Biochemist: The target is a DNA ligase D 3'-phosphoesterase domain-containing protein: MGKTKNTSDDAPARATSKRNSSRFLVQEHHARRLHWDFRLELDGVLKSWAVPKGPPIEPGVKRLAVQVEDHPLSYFGFEGTIPEGGYGAGTVTVWDMGTFVLEVREARKFHLILRGKKLKGDYRLVNFKDRNWLIYKVG

The starting design is a 71-residue minibinder: MSFLSDFTPQERIDILQALLDIAKEEGIEEKFEKELKALLEYHENGDDDEAYDKLANQIINIFIKYQKAQQ

Folding the sequences together gives this model.
Amino acid sequence: MGKTKNTSDDAPARATSKRNSSRFLVQEHHARRLHWDFRLELDGVLKSWAVPKGPPIEPGVKRLAVQVEDHPLSYFGFEGTIPEGGYGAGTVTVWDMGTFVLEVREARKFHLILRGKKLKGDYRLVNFKDRNWLIYKVG
Amino acid sequence: MSFLSDFTPQERIDILQALLDIAKEEGIEEKFEKELKALLEYHENGDDDEAYDKLANQIINIFIKYQKAQQ
């Protein structure tokens, strides 16, 4: 279970809810082209990006993330093989999952603290044009 | 001018540099050679807001077209 906290510089006490809706998910998708799907629980859906080379684990690496259709929350944690001929055909496995803290949310930029098994620490998700974003770790 | 107004000067530099680094990593930087040189000269010599925004948008649009063509 994850929580969203507004922590650092303006740190007024943020009301914390018993509900935990601040999870993230990364799925490795062995489709026609291997890619990773990065998903955030936001606004009652899984906001989703296809990351062709996968989200970076190390700081200083910036990766393209192409925003795709929102997914329902019930999709969280899905693993399986989608039959040929269906949308998104191929094998899907969970590559990472955990919670995140959303420190900044603006129309074209998110500042995230990720608490996954692979993705940990301070991340940026920045929209530079249309559905094209960058994802990277700061430090 | 949405790129210019939506980001701080440092954020804009970071975005453009990231796109150039990605192009180098993917072996397509030669497709951006003129634009890269123009961007580097802009960094050194000036900051006409209209010219900067136009150049940045041109580089971004070309980058997106190459990314789509390589898929």
């Amino acid at each position: 279970m994850g929580k969203t906290k507004n922590t650092s510089d303006d740190a007024p006490a943020r009301a914390t809810s018993k509900r935990n809706s601040s999870r993230f998910l990364v799925q490795e998708h062995h489709a026609r082209r291997l890619h990773w799907d990065f998903r955030l629980e936001l606004d009652g859906v899984l906001k989703s990006w296809a990351v062709p080379k996968g989200p970076p684990i190390e700081p200083g690496v910036k990766r393209l993330a192409v925003q795709v259709e929102d997914h329902p929350l019930s999709y969280f944690g899905f693993e399986g093989t989608i039959p040929e001929g269906g949308y998104g055909a191929g094998t899907v496995t969970v590559w990472d999952m955990g919670t995140f803290v959303l420190e900044v949310r603006e129309a074209r930029k998110f500042h995230l603290i990720l608490r996954g098994k692979k993705l940990k620490g301070d991340y940026r998700l920045v929209n530079f044009k249309d559905r094209n974003w960058l994802i990277y770790k700061v430090g | 001018m949405s790129f210019l107004s939506d980001f701080t000067p440092q954020e804009r530099i970071d975005i453009l540099q990231a796109l150039l680094d990605i192009a180098k990593e993917e072996g397509i930087e030669e497709k951006f050679e003129k634009e890269l040189k123009a961007l580097l000269e802009y960094h050194e010599n000036g900051d006409d807001d209209e010219a900067y925004d136009k150049l940045a948008n041109q580089i971004i649009n070309i980058f997106i077209k190459y990314q789509k063509a390589q898929q």

How does it sit?

Structural biologist: Every structure here, and every gain, loss or tie, is computed rather than measured. The binder lies across several target strands. Its I15, L19, I60 and I64, from helices 1 and 3, gather around target F128. Near its N-terminus, F7 rests against target R108 and V126, while D6 and E11 form salt bridges with target R108 and K109, respectively. Its C-terminus hydrogen-bonds to target R33.

Biochemist: The first step is M1Q. Does binding drop?

Structural biologist: No, it is predicted to climb. M1 has no consistent contact, while Q1 grazes target R108. Glutamine may suit an exposed terminus better, but so light a contact explains little. This becomes the parent sequence, on which further substitutions are made.

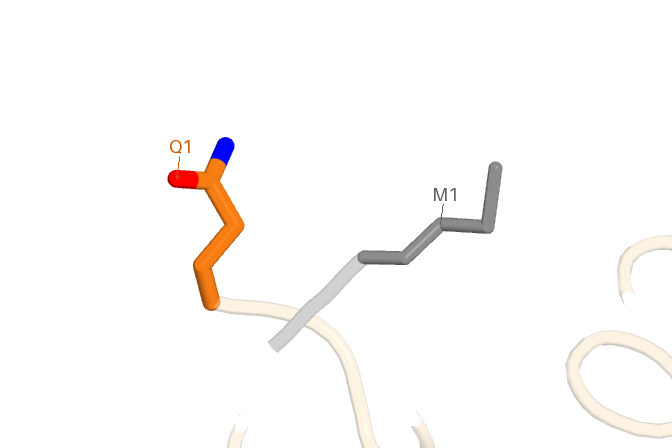
M1Q with the old binder overlaid on the new pose and no target residue near enough to draw; close-ups show old side chains in gray, new in orange and target residues in blue. Throughout, dashed lines are the polar contacts of just the one model drawn; a bond that most other predictions lack is treated as absent in the text.

Biochemist: After S2D with F7Q, does it bind more or less avidly?

Structural biologist: Far less avidly, the prediction says, and no reliable pose emerges. S2 only brushes target R108, whereas F7 lies against R108 and V126. Losing that ring is a plausible cause, though the substitutions aren't separated. The parent sequence stays.

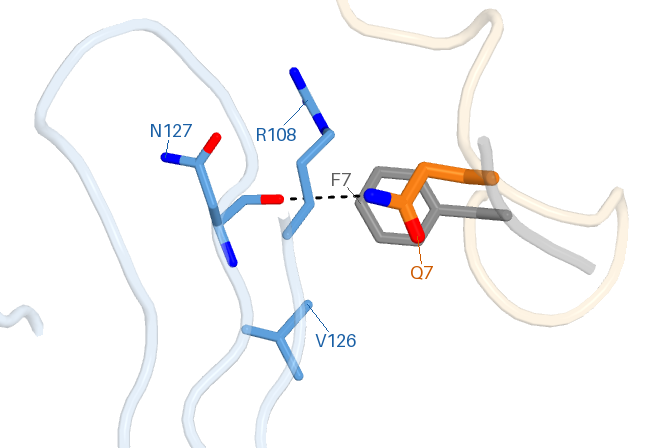
F7Q with target R108, V126 and N127.

Biochemist: Tell me whether Y52K gains or loses affinity.

Structural biologist: It gains predicted affinity and is carried forward. Neither tyrosine nor lysine at this helix 3 position keeps contact with the target. Binder D6 acquires a backbone hydrogen bond to target K109, so any benefit seems indirect.

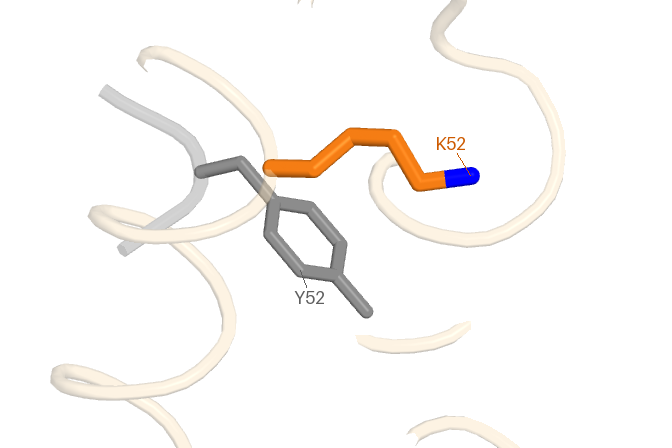
Y52K, with no target residue near enough to draw.

Biochemist: Judge S2T: does binding fall?

Structural biologist: No, modelled binding holds about steady. In the current parent sequence, S2 makes a backbone hydrogen bond to target R108, which T2 merely skims. That bond appears dispensable, but serine stays.

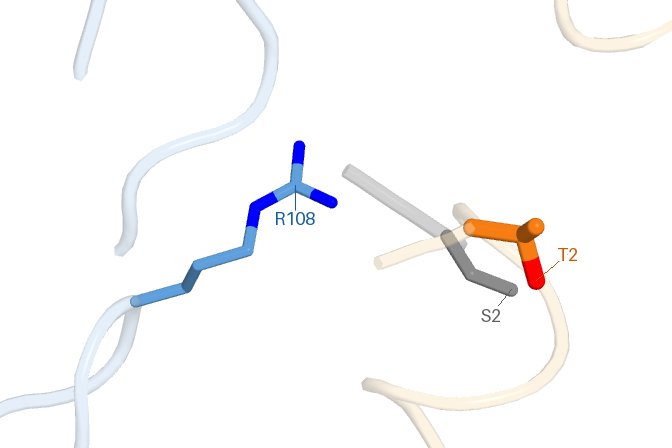
S2T with target R108.

Biochemist: With F63V, is binding more or less avid?

Structural biologist: Much less avid, by prediction, so F63 stays. Its ring reaches from helix 3 to target F128, and the variant cannot be placed confidently. Valine is probably too short to fill that space and is less suited to a helix.

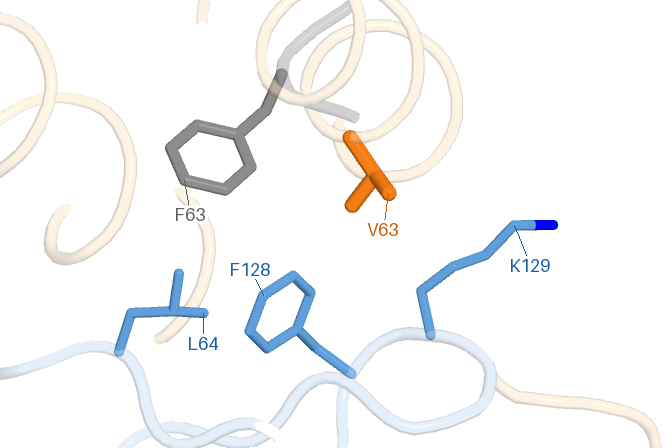
F63V with target L64, F128 and K129.

Biochemist: Does I64Q gain or lose affinity?

Structural biologist: It loses affinity in the model and is set aside. In helix 3, I64 lightly touches target F128, K129 and N132. Q64 settles against K129 alone, and binder D6 loses its backbone bond to target K109. A polar amide may be a poorer neighbor for this partly hydrophobic patch.

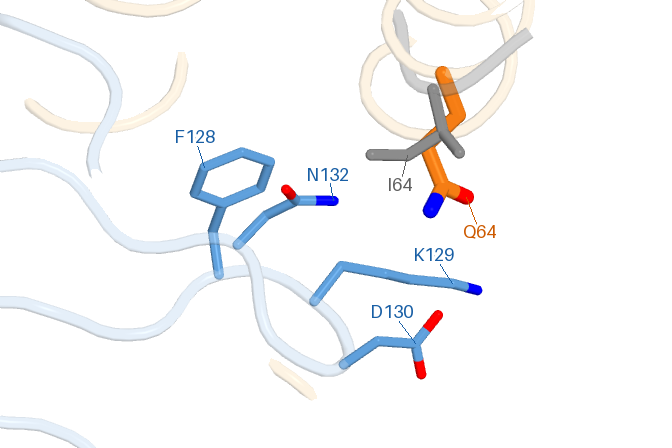
I64Q with target F128, K129, D130 and N132.

Biochemist: Consider I15Y: does binding drop?

Structural biologist: Yes, the predicted drop is large, so I15 remains. From helix 1, it nestles against target V126 and L134. Tyrosine keeps both, reaches target K62 and hydrogen-bonds to target Y136, while binder F3 meets target F128. The added contacts don't explain the loss; perhaps the ring is too bulky.

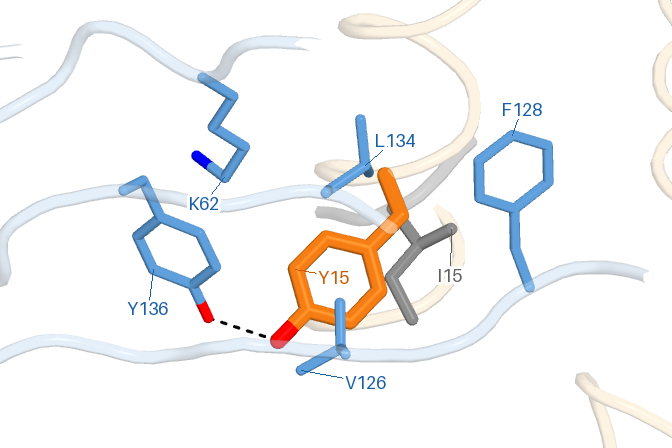
I15Y with target K62, V126, F128, L134 and Y136.

Biochemist: After I22K with F63H, is it more or less avid?

Structural biologist: Far less, as computed, with no dependable pose, and neither is kept. I22, in helix 1, grazes target K62, R63, L64 and L134, so lysine would bring positive charge near basic residues. Histidine would give target F128 a more polar partner. Either could be responsible.

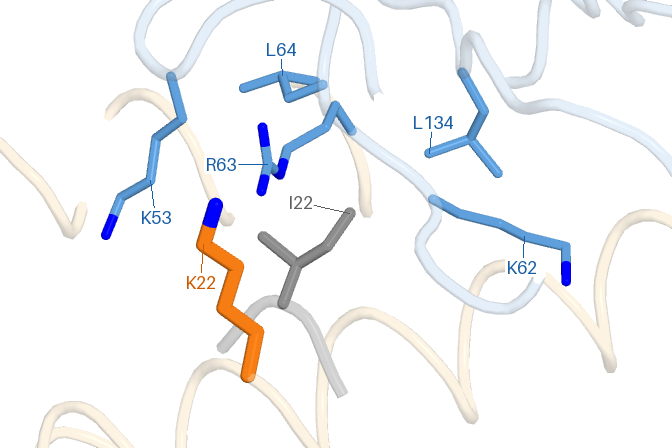
I22K overlaid on the earlier design's pose, with target K53, K62, R63, L64 and L134.

Biochemist: Tell me whether A18V with I22E gains or loses affinity.

Structural biologist: It loses a great deal of predicted affinity, and both are discarded. A18 contacts target K62; valine adds R63, L64 and L134, while E22 contacts only target L64. The pose shifts: binder F7 meets target F128 and binder D14 forms a salt bridge with K62, but D6 and F7 leave target R108, and D6 loses its bond to K109. The new contacts apparently don't compensate.

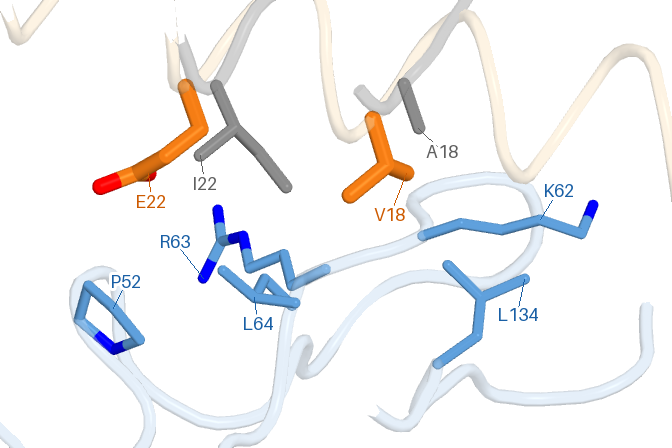
A18V and I22E, with the old binder overlaid on the new pose, and target P52, K62, R63, L64 and L134.

Biochemist: Judge I22T alone: does binding drop?

Structural biologist: Yes, steeply in the prediction, so I22 stays. Threonine sits against target P52 and L64, and the binder shifts with the same gains and losses elsewhere as in the previous step. Isoleucine's light contacts may help hold the binder in register.

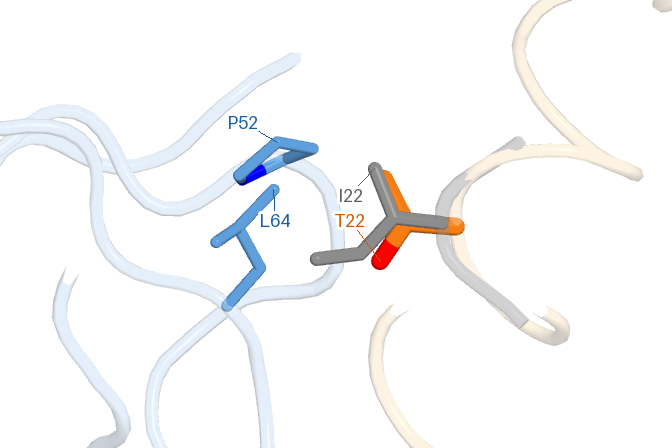
I22T, with the old binder overlaid on the new pose, and target P52 and L64.

Biochemist: With F7A and E11Q, is binding more or less avid?

Structural biologist: Much less avid, the model suggests, and its placement is uncertain. Alanine removes the ring lying against target R108, K109 and V126, and glutamine removes the charge pairing with K109. Their shares can't be separated, and neither is retained.

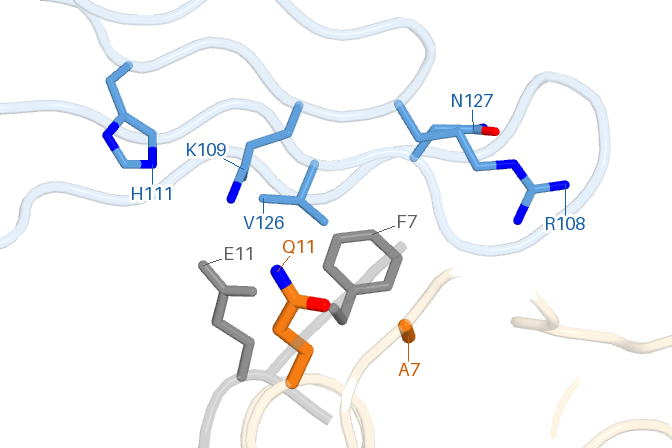
F7A and E11Q with target R108, K109, H111, V126 and N127.

Biochemist: Does L19Y gain or lose affinity?

Structural biologist: Computed affinity falls sharply, so leucine stays. L19 meets target F128 from helix 1, and tyrosine yields no trustworthy pose. A larger ring with a hydroxyl probably fits this hydrophobic space badly.

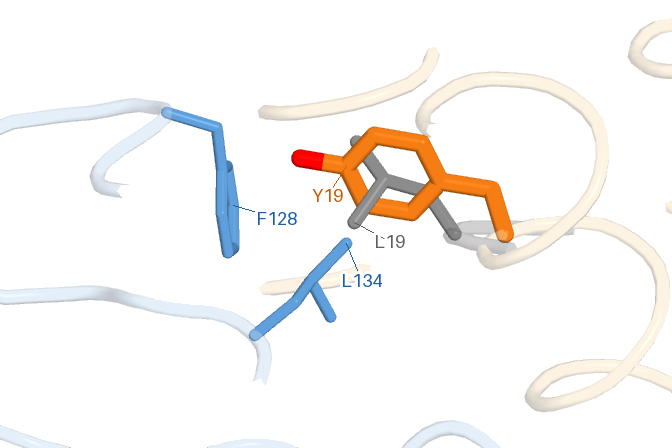
L19Y with target F128 and L134.

Biochemist: Take F7W: does binding drop?

Structural biologist: Yes, it is expected to drop greatly, and F7 stays. Tryptophan contacts the same target R108, K109 and V126, though binder D6 loses its backbone bond to K109. The bigger ring may disturb the loop, but the contacts hardly explain so large a loss.

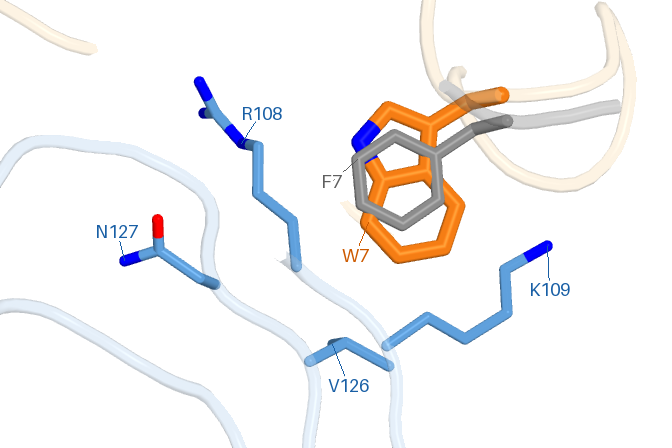
F7W with target R108, K109, V126 and N127.

Biochemist: After I22Y, does it bind more or less avidly?

Structural biologist: Far less avidly in the model, so the parent sequence stands. Tyrosine contacts target P52 and L64, and the pose shifts again. Binder F7 gains target F128 and D14 pairs with target K62, but D6 and F7 lose their hold on target K109, and I15 leaves target V126. Since smaller and larger replacements both lose, isoleucine's shape and hydrophobicity probably matter together.

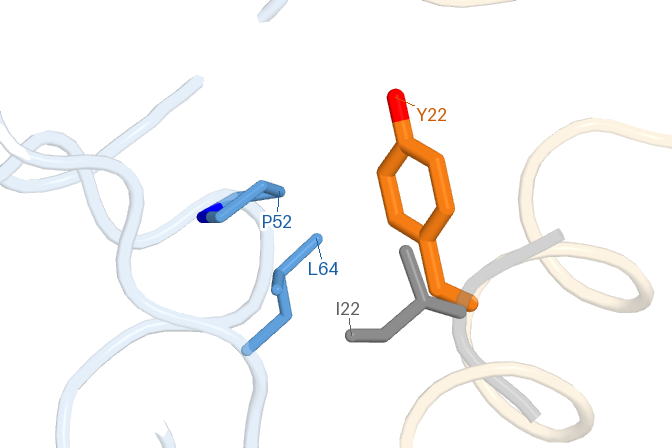
I22Y, with the old binder overlaid on the new pose, and target P52 and L64.

Biochemist: Tell me whether F7Q with I60V gains or loses affinity.

Structural biologist: The predicted loss is large, and neither is adopted. Q7 only brushes target K109 and V126, and neither it nor D6 rests against target R108, though binder F3 gains target F128. V60, in helix 3, keeps isoleucine's contact with target K129. That points toward position 7, without isolating it.

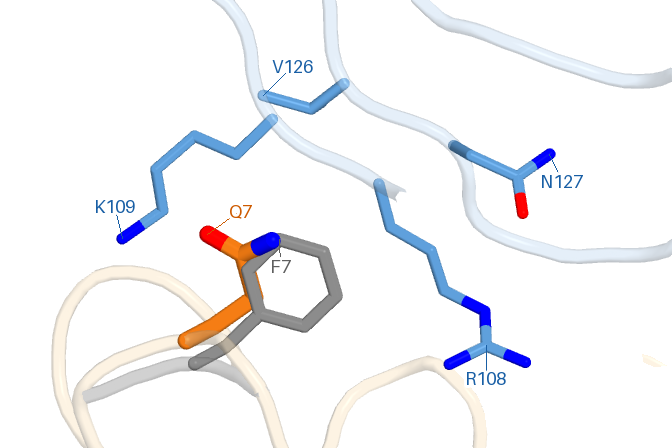
F7Q with target R108, K109, V126 and N127.

Biochemist: Judge D6A with H43F: does binding drop?

Structural biologist: No, predicted binding climbs greatly, making this the parent sequence. A6 gives up the salt bridge to target R108 but still rests against it and keeps the backbone bond to target K109. Position 43, in helix 2, has no lasting target contact before or after. Binder Q1 gains a backbone bond to R108, and L19 reaches target L134. The loop may seat better, or F43 may stabilize the fold; neither substitution can take sole credit.

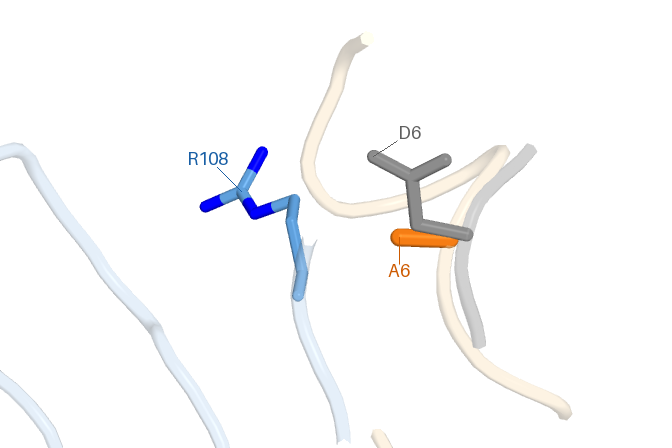
D6A with target R108.

Biochemist: After Q1W with F7V, is it more or less avid?

Structural biologist: Far less, by prediction, with no convincing pose, so neither is kept. Q1 bonds to target R108 through the backbone, which tryptophan could in principle preserve. Valine, however, probably cannot span target R108, K109 and V126 as F7 does. Both may contribute.

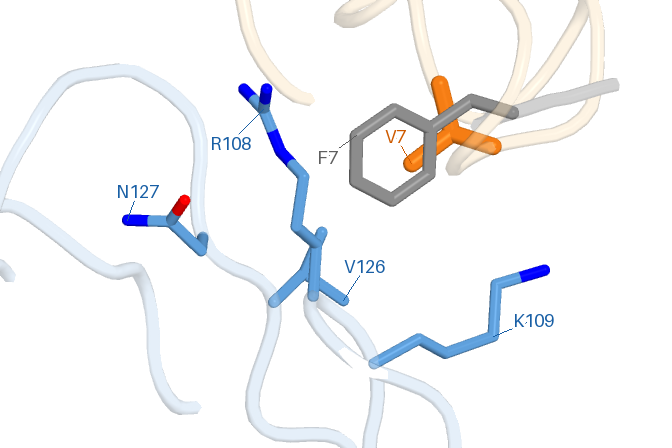
F7V with target R108, K109, V126 and N127.

Biochemist: Which design is best overall?

Structural biologist: The one carrying M1Q, D6A, H43F and Y52K, with a confidently modelled interface and far better predicted binding than the start: QSFLSAFTPQERIDILQALLDIAKEEGIEEKFEKELKALLEYFENGDDDEAKDKLANQIINIFIKYQKAQQ

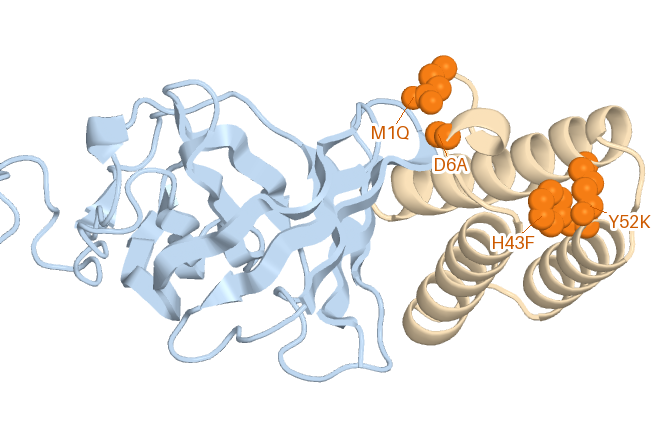
The final complex, with the target pale blue, the binder pale orange and side chains that differ from the start as orange spheres.

Biochemist: So what does this target want from a binder?

Structural biologist: The predictions favor a closely fitted hydrophobic face over target V126, F128 and L134. That means aliphatic I15 and L19 and aromatic F63, with I60 and I64 alongside at target K129, and I22 near target R63. They also favor phenylalanine at binder position 7, against target R108, K109 and V126, and a loop whose backbone can hydrogen-bond to R108 and K109. Position 6 needs no negative charge. Small A18 and acidic E11 remain, though neither is varied alone.

The predictions argue against bulkier rings at 7, 15, 19 and 22, shrinking F63, and polar side chains at 22 or 64. Extra contacts that come with a shifted pose fare poorly here, while every modelled gain comes from changes in the N-terminal loop or away from the interface, with the hydrophobic face left intact.